Mutating a nanobody against a Bacillales transcriptional regulator

The target is a predicted transcriptional regulator from Bacillales with HTH and PUA-like domains, and the sequence here may be just one domain of it.

Target sequence: MQNEIFISIKPVYCKKIKERKKLNEFRNYKPKNQIKRFWIYESSPTSALKYIADVSLPIEYPNKVEELADGDDRFNNGENGKYAFYIERLFQLEIPIELKELKSDFSFTPPQGFAYTSTYPNLVDFVENKIRLNRVF

Starting nanobody, numbered sequentially along the chain: QVQLVESGGGLVQPGGSLRLSCAASGFTFSIAVMNWYRQVPGQGLEWVTSIFSDGSTYYADSVKGRFTVSRDNPKSTVSLQMNSLKPEDTGVYYCMAVEQKNGARFHWGQGTQVTVSS

In silico complex, binder last:
Amino acid sequence: MQNEIFISIKPVYCKKIKERKKLNEFRNYKPKNQIKRFWIYESSPTSALKYIADVSLPIEYPNKVEELADGDDRFNNGENGKYAFYIERLFQLEIPIELKELKSDFSFTPPQGFAYTSTYPNLVDFVENKIRLNRVF
Amino acid sequence: QVQLVESGGGLVQPGGSLRLSCAASGFTFSIAVMNWYRQVPGQGLEWVTSIFSDGSTYYADSVKGRFTVSRDNPKSTVSLQMNSLKPEDTGVYYCMAVEQKNGARFHWGQGTQVTVSS
């Protein structure tokens, strides 16, 4: 349970992830537990829980990533986070859950860093049992 | 020891077709995610398509409906059928394999040139 986290990503970067123009998610920290999945809240103006991504073990700077896509070169220069999480697979919620429902039905607050999925067990249960996931890649 | 060798590139008029092939060796092909990328003049590398080990396929929006990726695991080959080619498809096409054990490992071919010009 503590190997999956909610994170917030801006719409422009979510679009790049979907288009494989961004292959890694970069963070200045890593959670203490090994993380296998990101639950992605797409921030304003979309303001919705929209994706779930399977991710690799992070590469920690000064170890380098392959320079293929957005942010990779800056990471290798020490200019774009300390940890790079390669996005192995991306699923899109068939019905995104908008922020007003996230707040009213699940007491969800978009994370400024991250939150373990165990913080919101009713939201996780709802998505896993009621929302169809469409595989983007 | 890993090798990816692309072939089938060439010059074609707009609206034409080409079929690219990628021969792979030196890794466990059947569990790898196989990809095509292209280097378009004046731009960085652009993802074109992926075919996963389970046979599922995914395409960039710019090529959906025109390009078809396939794989032949016994022959360790990946193919890209490119139909209705446009000048913006011009570029060097690279085969790329992702091994998903112990983190991501990337293997690249040397590329094959595709030129779409009247």

All structures and binding effects described here are computed, not measured.

The first design carries N102L in the nanobody's CDR3, where N102 has no steady contact with the target. Put simply, the mutation is predicted to leave the binder sticking about as tightly as before. The leucine only grazes target L57, probably burying too little surface to matter. The starting sequence remains the working design, the one on which the next mutation is made.

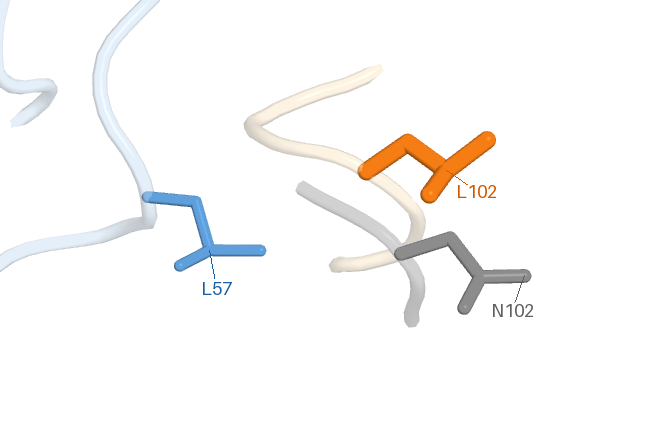
N102L beside target L57, with the old side chain in gray, the new one in orange and the target in blue. The close-ups each come from a single predicted structure, whose polar contacts are dashed; only those that persist from model to model count as bonds in the text.

Next, A104F puts a large ring in place of a CDR3 alanine that rests against target Y86. The variant's predicted affinity decreases, and it has no reliable modelled position on the target. A methyl group may fit this space where a ring is crowded. A104 stays.

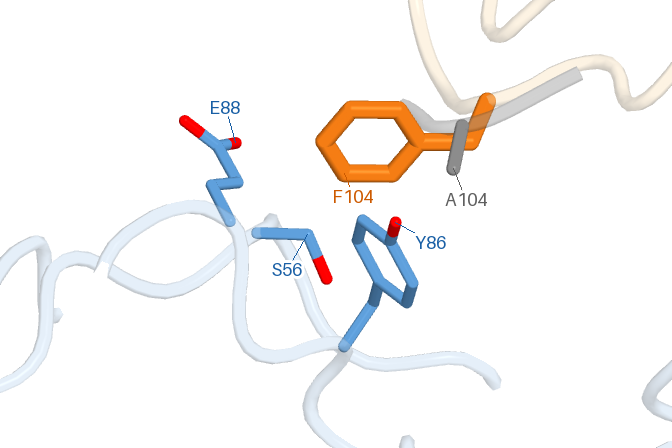
A104F with target S56, Y86 and E88.

S53T adds a methyl group to a CDR2 serine that makes no lasting contact with the target. In predicted binding, this design outperforms the working design. T53 makes no lasting contact either, so the contacts do not explain the gain, although an effect on the shape of the loop is possible. S53T is carried forward.

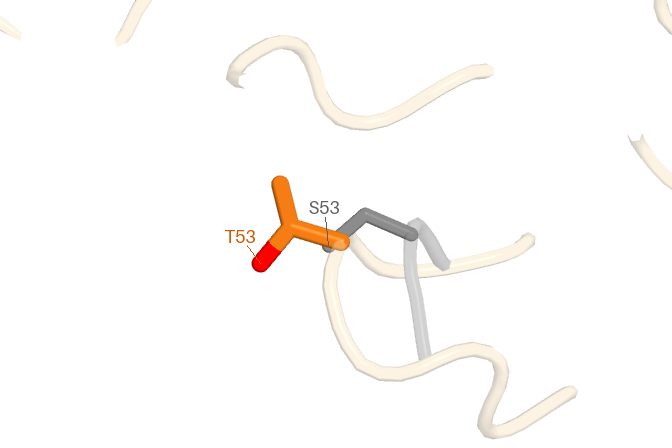
S53T, with no target residue near enough to be drawn.

D54L replaces the neighbouring CDR2 aspartate, which forms a salt bridge with target R135. Against the working design, this variant is expected to be a much weaker binder, and no convincing bound arrangement emerges. Leucine is similar to aspartate in shape but has no charge, which suggests that pairing with the positive arginine matters here. D54 is kept.

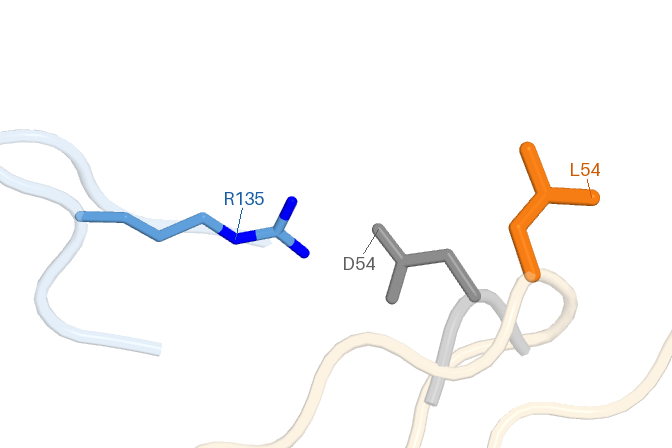
D54L with target R135.

F106N changes a CDR3 phenylalanine that lies against target E66, L68 and Y86. The computed result is a large loss in affinity, with the binder's placement left uncertain. A small polar amide probably cannot cover the leucine and tyrosine as a broad nonpolar ring does, and the mutation is dropped.

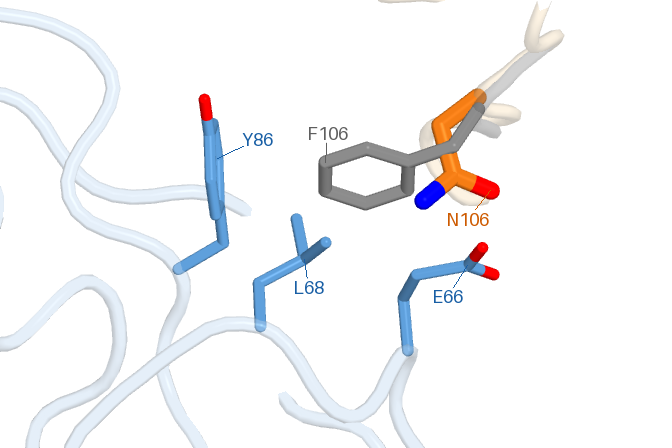
F106N laid onto the earlier design's pose, with target E66, L68 and Y86.

V98M lengthens another CDR3 residue that touches target Y86. In short, it is predicted to make the binder hold on far less tightly. There is no dependable model of the new contacts, but the compact valine may fill a space that the longer, more flexible methionine overruns. V98 stays.

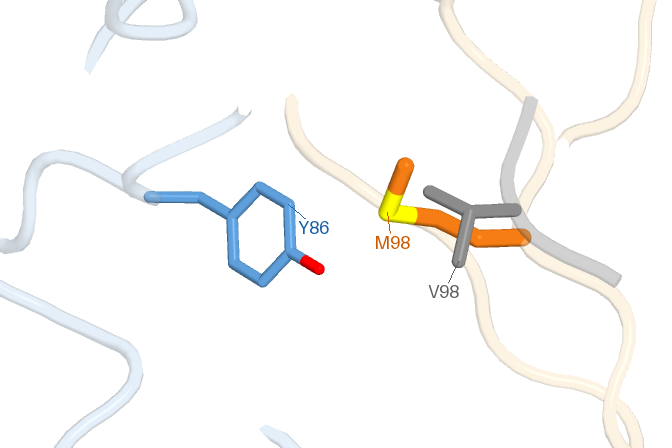
V98M with target Y86.

In CDR2, F52M alters a ring that sits against target R135 and F137. Predicted affinity falls sharply, and the variant cannot be placed on the target with confidence. Methionine is also hydrophobic, so the position seems to need something more specific, perhaps a flat, rigid face. The working design keeps F52.

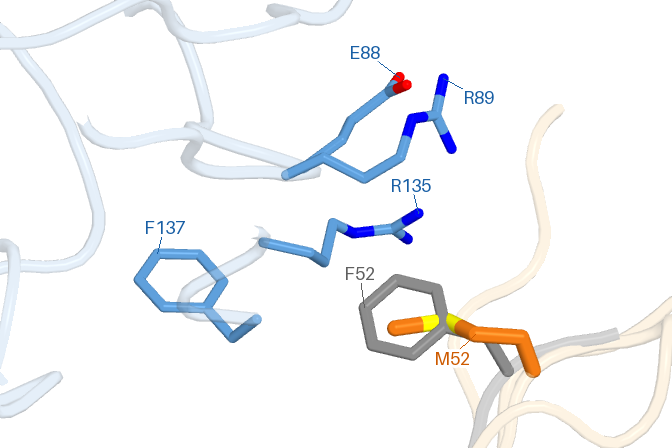
F52M with target E88, R89, R135 and F137.

Y58D replaces a CDR2 tyrosine that hydrogen-bonds to target R135 and leans on V136 and F137. This design is computed to fall far short of the working design, and its binding geometry is unresolved. An acid near an arginine can look attractive, but losing the ring and bringing a charge close to two nonpolar residues probably costs much more. It is set aside.

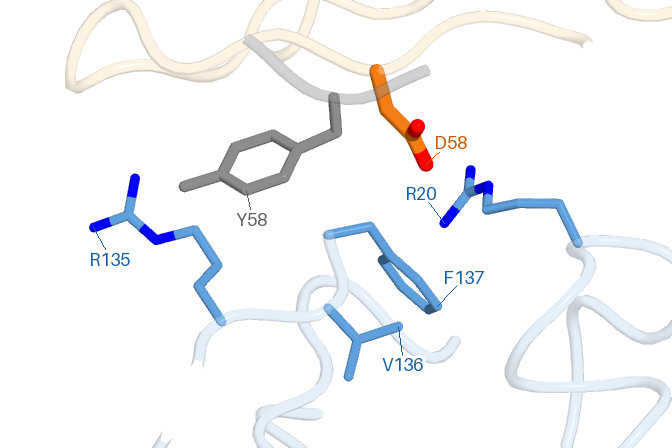
Y58D with target R20, R135, V136 and F137.

S56T changes the binder's S56, a CDR2 residue that hydrogen-bonds to target R135. Compared with the working design, the variant is predicted to bind much more weakly. No trustworthy complex is available to show why. Threonine keeps the hydroxyl, so the trouble may be its branch next to the backbone, which could crowd its neighbours or turn the hydroxyl away. The serine remains.

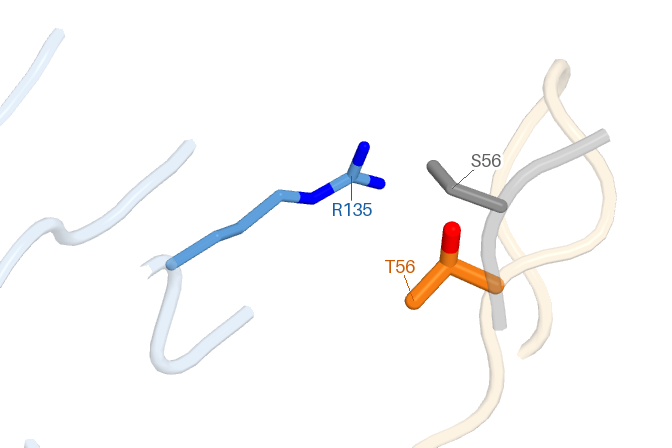
Binder mutation S56T with target R135.

Y58F removes just the hydroxyl from the tyrosine that bonds to target R135 and touches V136 and F137. The prediction is a gain in affinity. F58 lies against all three residues without the hydrogen bond, while binder F52 loses its contact with R135. Taken with Y58D, this suggests that the ring is the useful part, and that the hydroxyl does not repay the cost of shedding its water. Y58F joins S53T in the working design.

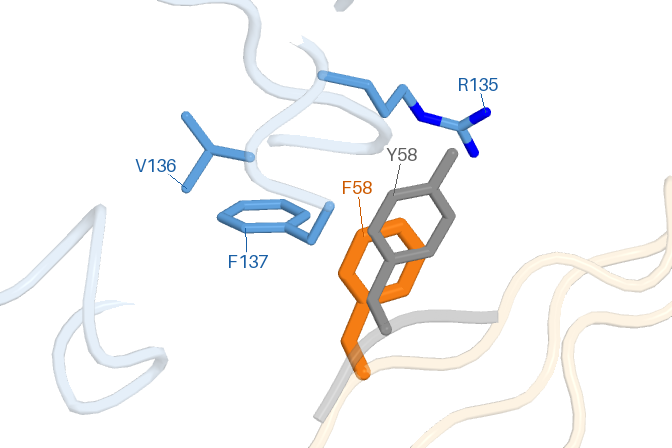
Y58F with target R135, V136 and F137.

F52E puts an acid in place of the CDR2 ring that now contacts target R89 and F137. In plain terms, the binder is expected to stick far less tightly. E52 forms salt bridges with target R89 and R135 and presses against the latter, but its contact with F137 is gone, and binder D54 loses its own bridge to R135. The new charge pairs seem to compete with an existing one while sacrificing aromatic packing. F52 is retained.

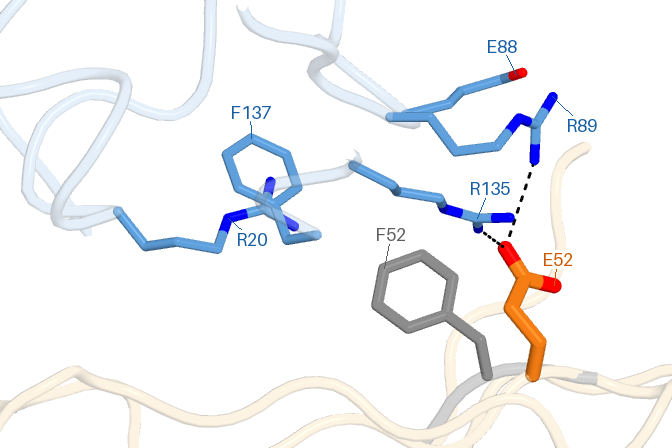
F52E with target R20, E88, R89, R135 and F137.

F58V shrinks the CDR2 side chain that spans target R135, V136 and F137. The variant's modelled affinity drops steeply. Valine reaches only F137, and a new contact between framework Y37 and target L68 does not make up the difference. Being nonpolar is apparently not enough without the reach of a ring, so F58 stays.

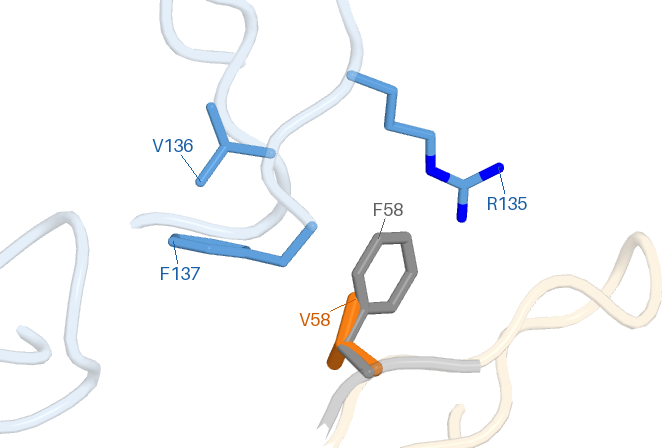
F58V with target R135, V136 and F137.

S56F puts a ring on the binder's S56, which in the current working design only brushes target R135. This design beats the working design in predicted binding. F56 settles against target R135, V136 and F137, while binder F58 gives up R135 and V136 and picks up target R20. Elsewhere, binder Y37 meets target L68, and binder Q100 hydrogen-bonds to the target's S56.

The likely benefit is that two rings now cover more of the target than one did. Phenylalanine also lacks threonine's branch beside the backbone, which may be why the two fare so differently, though they are tested in different backgrounds. S56F is carried forward.

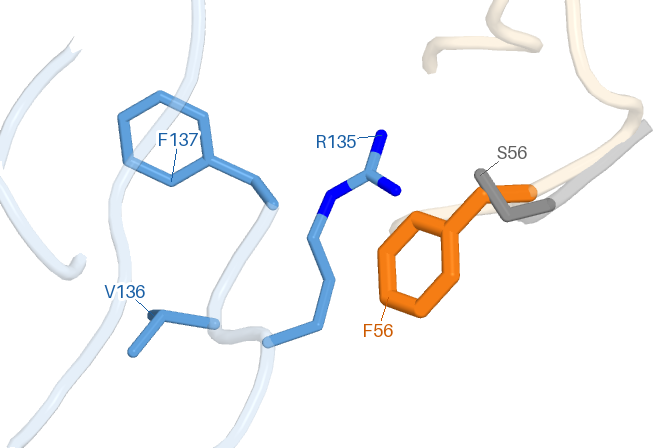
Binder mutation S56F with target R135, V136 and F137.

G103A adds a methyl group to a CDR3 glycine in faint contact with target S56 and L57. The computed result is essentially no change in affinity. Alanine skims the same residues and target I59, and binder N102 gains contact with L57, but Q100 loses its hydrogen bond to target S56. These small shifts may cancel, and the working design keeps its glycine.

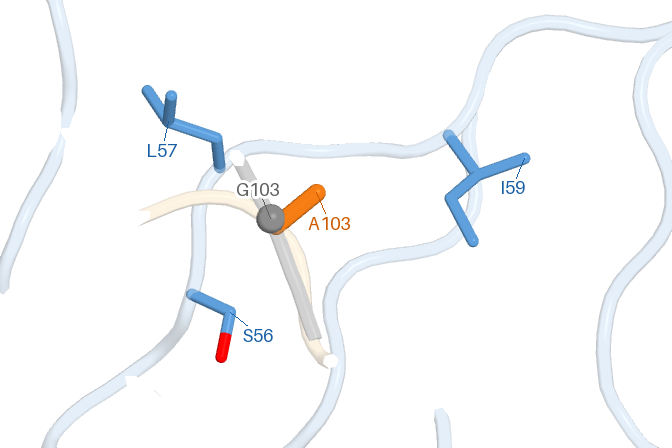
G103A with target S56, L57 and I59.

F106V substitutes a small nonpolar side chain for the CDR3 ring that covers target E66, L68 and Y86. Simply put, it is predicted to loosen the binder's grip greatly. Valine touches only E66, and the hydrogen bond from binder Q100 to target S56 disappears. Since polar and nonpolar replacements both fare badly, the size and shape of the ring probably matter. F106 stays.

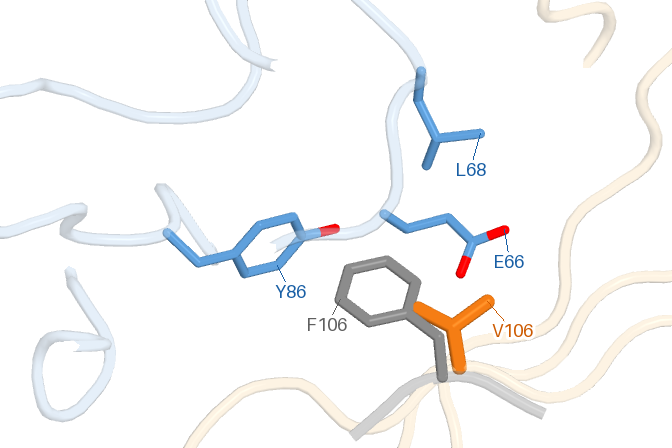
F106V with target E66, L68 and Y86.

The best design overall combines S53T, S56F and Y58F. It is predicted to bind far better than the starting nanobody, and its interface is modelled with confidence.

Final sequence: QVQLVESGGGLVQPGGSLRLSCAASGFTFSIAVMNWYRQVPGQGLEWVTSIFTDGFTFYADSVKGRFTVSRDNPKSTVSLQMNSLKPEDTGVYYCMAVEQKNGARFHWGQGTQVTVSS

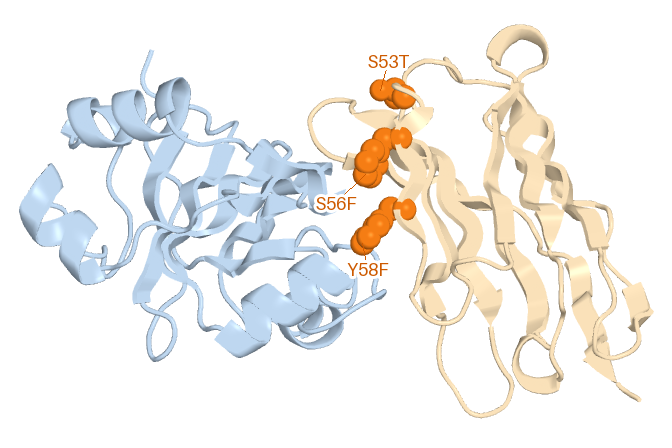
The whole final complex, with the target in pale blue, the binder in pale orange and the side chains that differ from the start as orange spheres.

Against this target, the predictions favor an aromatic CDR2 gathered around target R135, V136 and F137. Binder F52, F56 and F58 all touch F137, and each also lies against an arginine, respectively target R89, R135 and R20. An acid at binder position 54 supplies the salt bridge to R135, and threonine is preferred to serine at 53 for reasons the contacts do not reveal.

At a second patch, formed by target E66, L68 and Y86, the predictions favor a broad ring at binder position 106, with compact V98 and A104 against Y86. Other modelled contacts are not tested by mutation: binder Q100 hydrogen-bonds to target S56 and E88, framework Y37 and W108 rest on target L68, W108 also bonds to E66, and framework W47 lies against target R20.

The changes predicted to be worth avoiding are trading the rings at 52, 58 or 106 for nonaromatic side chains, even to gain a salt bridge, removing the charge at 54, enlarging 98 or 104, and placing threonine at 56. The mutations tried at 102 and 103, on the rim of the interface, make little predicted difference.